The binder covers an exposed strand, its flanking loops and a neighboring hydrophobic helix on a nuclease-related domain-containing protein from Bacillus safensis. All structures and effects described here come from computational prediction, and none has been tested in the laboratory.

Target, possibly a single domain of the protein: MPDSRGKILGARQIDHLVLLPTGVYIIETKHWRGKILYDYTKNDLGEFSYLFDMMFPEMEEHHRKTLVIRNSKNPFSEDSSKDAQLEILSYGDPALQVRSTAQILQTFLKEKVPSVQWVKGILYFGYKQDQINSVHKKNTDNENPLVICNEKELGVFFQEELRKPEKLSQHDIRKITQLIRNVNDLSS

Starting 63-residue minibinder: MSEDDIMVKVYIYKYKDDDGKTILKGLLIERDKKTGEVLFAKIMKAELDKKKGKLKILEEEEL

The binder's first strand pairs with target residues Leu86 to Ser90, while its other strands reach the helix bearing Tyr50 and Met54. Each step edits the binder and is compared with the baseline, the best design up to that point.

The first step, p.Tyr13Lys, leaves the ranking essentially unchanged and is not kept. Late in the first strand, lysine rests against the target's Gln85 as tyrosine does, suggesting that this contact needs no aromatic ring.

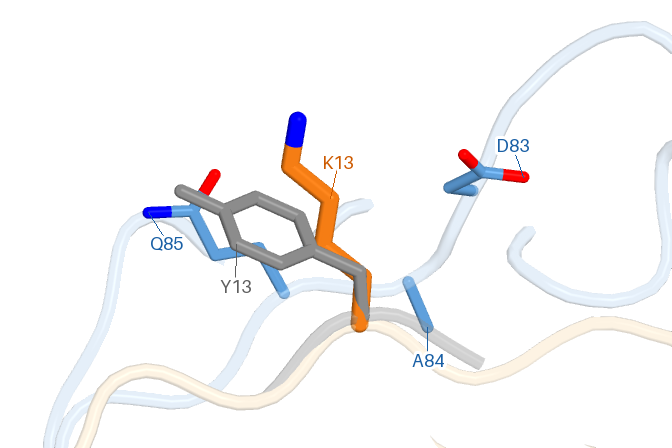
The p.Tyr13Lys edit beside target Asp83, Ala84 and Gln85, with the old side chain gray, the new one orange and target residues blue. Throughout, dashed lines are the polar contacts of just the one model drawn; the text counts only contacts that most of the models share.

The predicted effect of p.Glu3Gln is neutral, so the baseline stands. Both side chains touch the target's Met59 from the binder's N-terminal loop, a contact that apparently does not depend on charge.

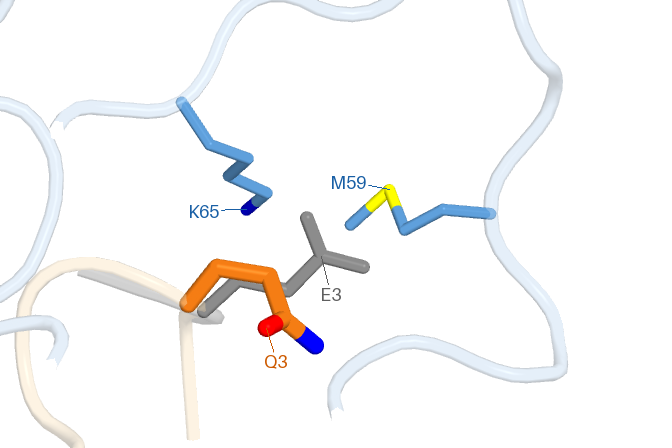
The p.Glu3Gln edit with target Met59 and Lys65.

The pair p.Tyr13Phe + p.Leu48Lys ranks far lower and is discarded. In the baseline, Tyr13 meets the target's Gln85 and third-strand Leu48 meets its Tyr50; the variant cannot be placed reliably on the target. Putting a charge at a hydrophobic contact is a plausible cause, but neither edit is tested alone.

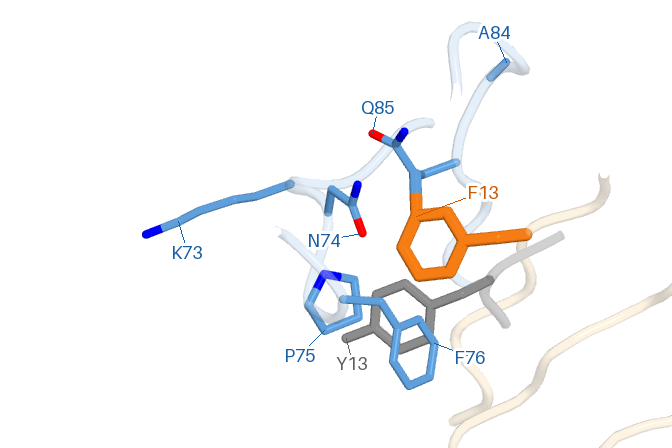
The p.Tyr13Phe edit near target Asn74, Phe76 and Gln85.

Next, p.Lys9Tyr is computed to be unfavorable and is dropped. Lys9, in the first strand, forms a salt bridge with the target's Glu87 and lies against Leu89. Tyrosine removes the charge and adds a rigid ring, and the modelled binding arrangement becomes uncertain.

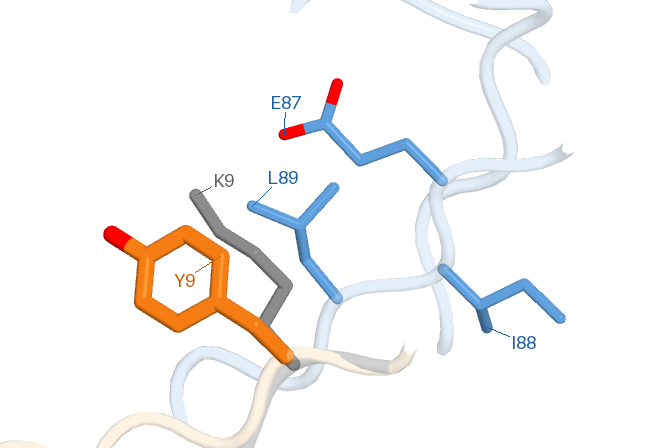
The p.Lys9Tyr edit with target Glu87, Ile88 and Leu89.

With p.Asp4Glu, the design ranks about level and the baseline is retained. In the N-terminal loop, Asp4 hydrogen-bonds to the backbone of the target's Asp93, whereas the longer glutamate reaches Leu96 instead. The trade appears even, and the negative charge remains.

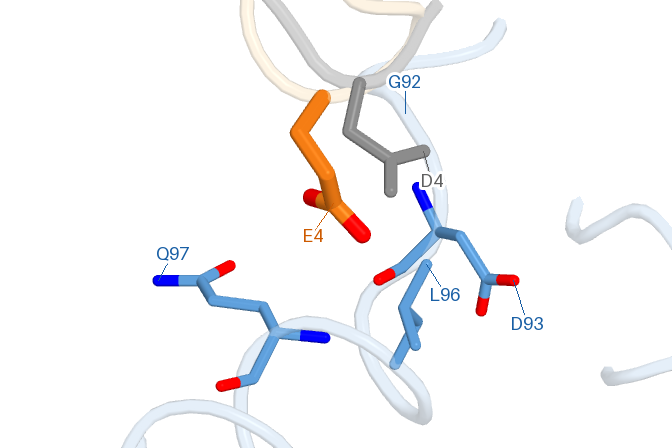
The p.Asp4Glu edit near target Asp93 and Leu96.

The combination p.Tyr13Asn + p.Leu48Phe has no clear predicted effect and is not adopted. Asn13 only grazes the target's Ala84 and Gln85. Phe48 preserves the contact with target Tyr50, although the binder's Leu55 loses its own. This tolerance is consistent with position 48 needing hydrophobic character more than a particular shape.

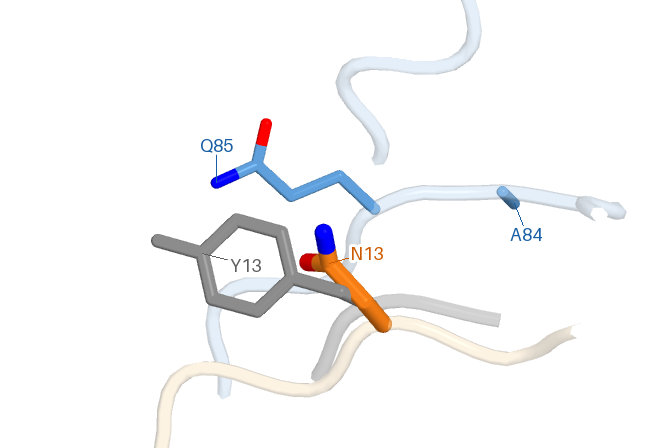
The p.Tyr13Asn edit beside target Ala84 and Gln85.

For p.Lys9Phe, the predicted effect is negative, and the edit is set aside. Lysine's contacts with target Glu87 and Leu89 again give way to an uncertain placement of the binder. Both aromatic replacements behave alike, so tyrosine's hydroxyl is unlikely to be the cause.

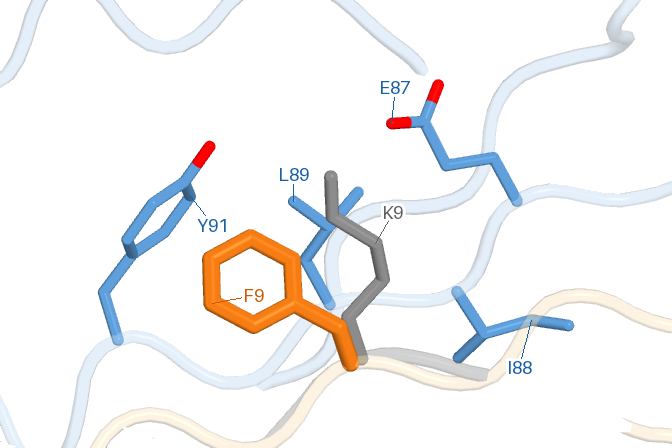
The p.Lys9Phe edit with target Glu87, Leu89 and Tyr91.

The step p.Tyr15Phe + p.Leu28Phe ranks lower and is not carried forward. Tyr15, in the first strand, has no stable target contact, and Phe15 only brushes target Asp83. In the second strand, Leu28 skims the target's Met54 and Met55, while Phe28 settles against Met55. The binder's Val10 loses contact with target Ile88, perhaps through crowding, but the two edits' effects cannot be separated.

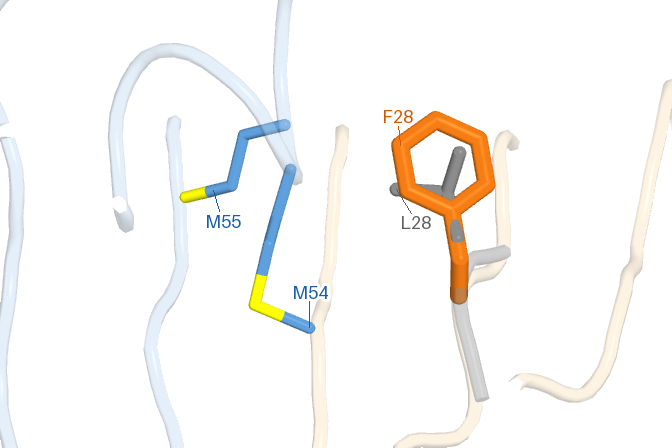
The p.Leu28Phe edit near target Met54 and Met55.

The edit p.Lys9Gln is computed to be favorable and enters the baseline. Glutamine replaces the salt bridge to target Glu87 with a hydrogen bond and keeps the contact with Leu89, although the binder's Val10 no longer touches target Ile88. A positive charge is thus dispensable here. Taken with the aromatic variants, this suggests that the site suits a slender, flexible hydrogen-bond donor.

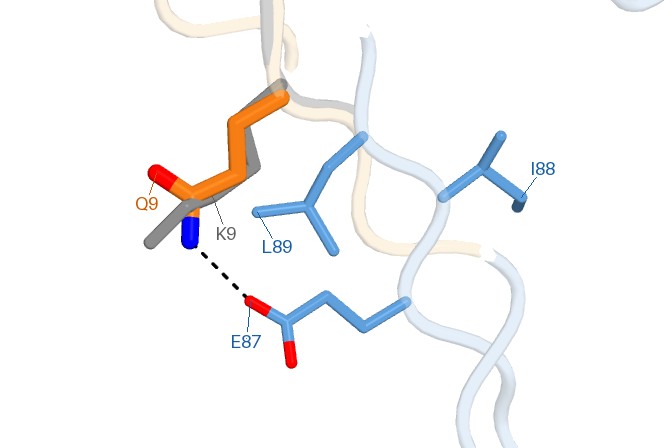
The p.Lys9Gln edit with target Glu87, Ile88 and Leu89.

On that background, p.Met7Leu ranks higher and is kept. Near the start of the first strand, methionine contacts the target's Tyr91, whereas leucine contacts both Tyr91 and Leu89. Its branched, nonpolar side chain probably fits the space between them more closely.

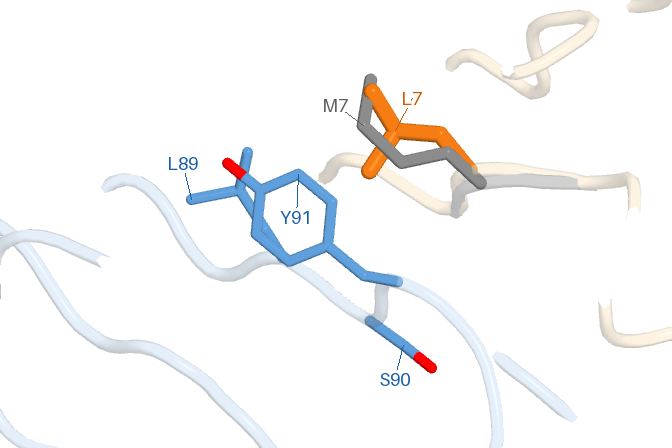
The p.Met7Leu edit with target Leu89, Ser90 and Tyr91.

The predicted effect of p.Val8Thr is negative, so valine stays. This first-strand position retains its backbone hydrogen bond to target Ser90 and its contact with Met55, but loses Phe56; the binder's Ile12 also stops packing against target Leu86. Threonine is close to valine in shape, which points to its hydroxyl being poorly suited to these greasy surroundings.

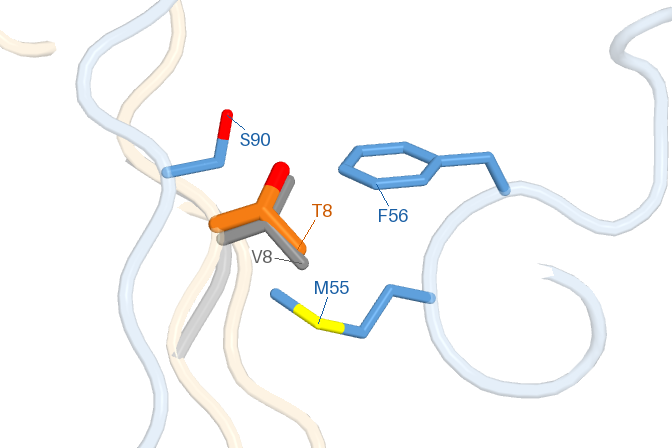
The p.Val8Thr edit with target Met55, Phe56 and Ser90.

Alone, p.Val10Leu makes little difference to the ranking and is not taken up. Midway along the first strand, leucine keeps the backbone bond to target Ile88 and extends side-chain contact from Met55 to Met54 and Ile88. Losses elsewhere may offset this: binder Tyr11 leaves target Ser72, binder Ile12 leaves target Ile88, and binder Gly53 loses a backbone bond to target Tyr50.

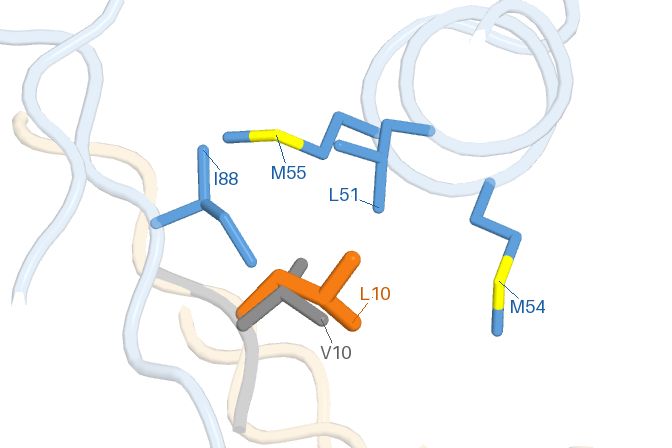
The p.Val10Leu edit among target Met54, Met55 and Ile88.

Applied to the current baseline, p.Glu3Gln is computed to be neutral and is again left out. Glu3 now forms a salt bridge with the target's Lys65, which glutamine exchanges for contact with Met59. That ion pair seems to contribute little.

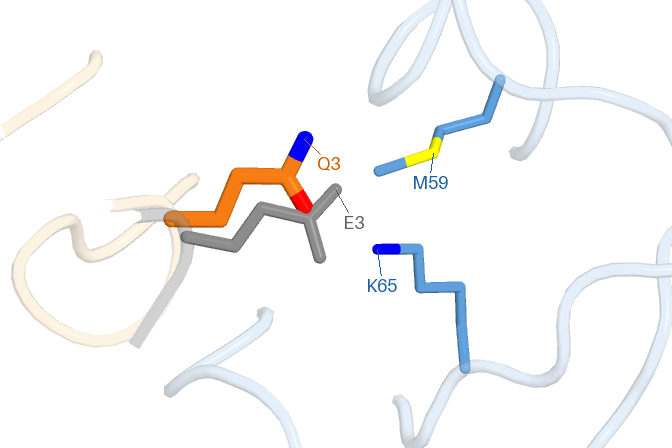
The p.Glu3Gln edit near target Met59 and Lys65.

A repeat of p.Tyr13Lys ranks alongside the baseline without replacing it. Tyrosine here touches target Asn74 and Gln85, and lysine keeps only Gln85, while the binder's Lys25 loses target Phe76. These loop contacts appear to be expendable.

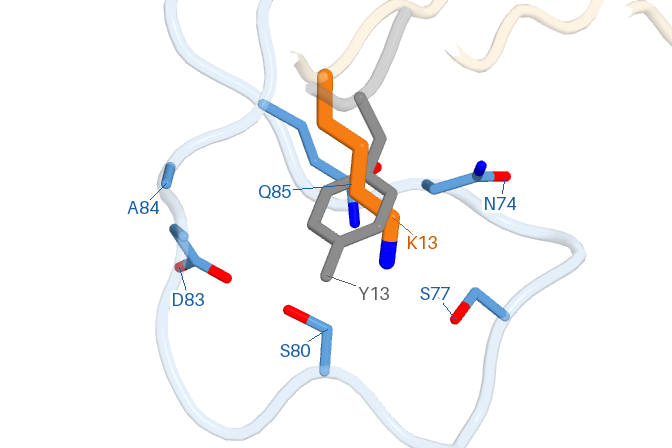
The p.Tyr13Lys edit near target Asn74, Asp83 and Gln85.

The edit p.Leu7Arg is computed to be strongly unfavorable, and leucine is retained. Arginine still meets target Tyr91 but gives up Leu89. Elsewhere, binder Tyr11 loses its hydrogen bond to target Glu87, and binder Ile12 and Lys33 lose side-chain packing against target Leu86 and Tyr91, respectively. A long, charged residue at this nonpolar site seems to unsettle much of the strand interface.

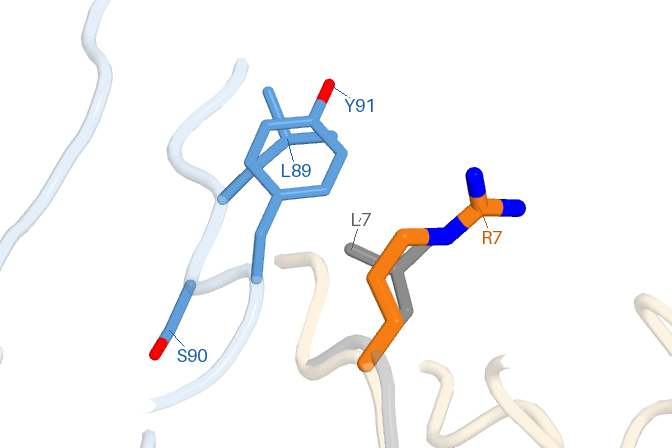
The p.Leu7Arg edit with target Leu89, Ser90 and Tyr91.

Together, p.Asp4Asn + p.Val10Leu have a positive predicted effect, and both join the baseline. Asn4 keeps the hydrogen bond to the backbone of target Asp93 and now also nestles against that residue. Leu10 again reaches target Met54, Met55 and Ile88, with some contacts lost from binder Ile12, Leu24 and Gly53. Because p.Val10Leu alone is neutral on the same baseline, the gain likely depends on Asn4, by itself or in concert with Leu10. Removing a negative charge beside Asp93 may ease repulsion, although the binder's Glu3 now touches target Gly92 and comes close to Asp93 itself.

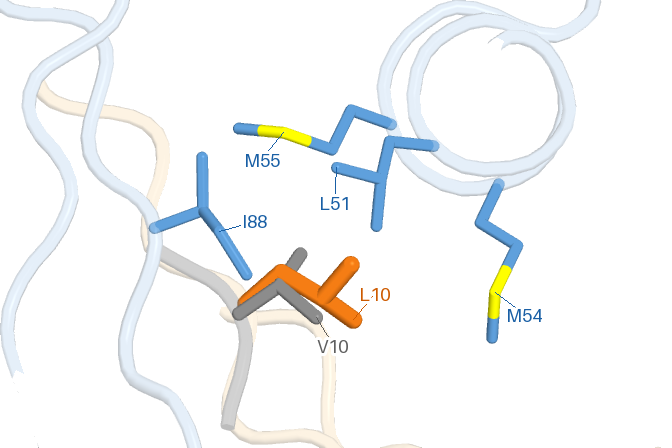
The p.Val10Leu edit shown with target Leu51, Met54, Met55 and Ile88.

The pair p.Ile12Trp + p.Lys33Thr ranks lower and is not retained. First-strand Ile12 contacts target Met54 and Leu86 and bonds to the Leu86 backbone; tryptophan loses these interactions and meets Leu51 instead. In a binder loop, Thr33 gives up lysine's packing and hydrogen bond with target Tyr91. A new contact between binder Tyr13 and target Phe76 does not compensate. An oversized ring, a shortened loop side chain or both could account for the result.

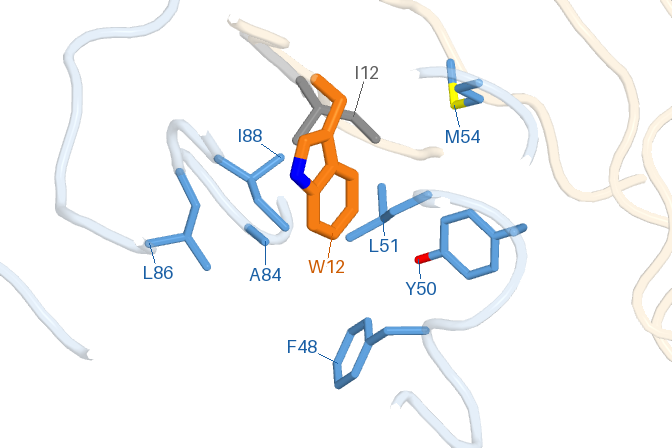
The p.Ile12Trp edit among target Leu51, Met54 and Leu86.

The best design overall carries p.Asp4Asn + p.Met7Leu + p.Lys9Gln + p.Val10Leu. It ranks far higher than the starting design, and its interface is predicted with confidence.

Final sequence: MSENDILVQLYIYKYKDDDGKTILKGLLIERDKKTGEVLFAKIMKAELDKKKGKLKILEEEEL

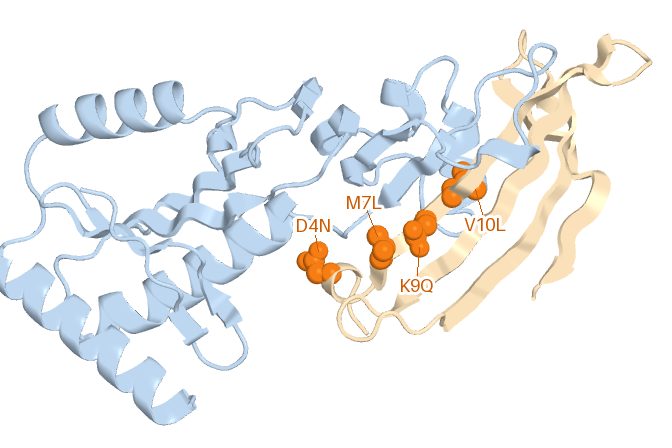
The final complex, with the target pale blue, the binder pale orange and side chains that differ from the start as orange spheres.

For this target, the predictions favor a paired strand in which binder positions 8, 10, 12 and 14 form backbone hydrogen bonds with target Ser90, Ile88, Leu86 and Asp83. On one face, moderate aliphatic side chains (Val8, Leu10 and Ile12) cover the target's hydrophobic patch around Met54 and Met55, supported by binder Leu24, Met44, Leu48 and Leu55 at target Tyr50 and Met54. On the other face, the predictions favor leucine at 7 against target Leu89 and Tyr91, and glutamine at 9 to bond with Glu87. A neutral amide at 4 appears to suit target Asp93, while binder positions 3 and 13 tolerate the polar replacements tried.

The predictions disfavor arginine at 7, threonine at 8 and aromatic rings at 9. Tryptophan at 12, phenylalanine at 15 or 28, threonine at 33 and lysine at 48 also warrant caution, although each is seen only in a paired edit.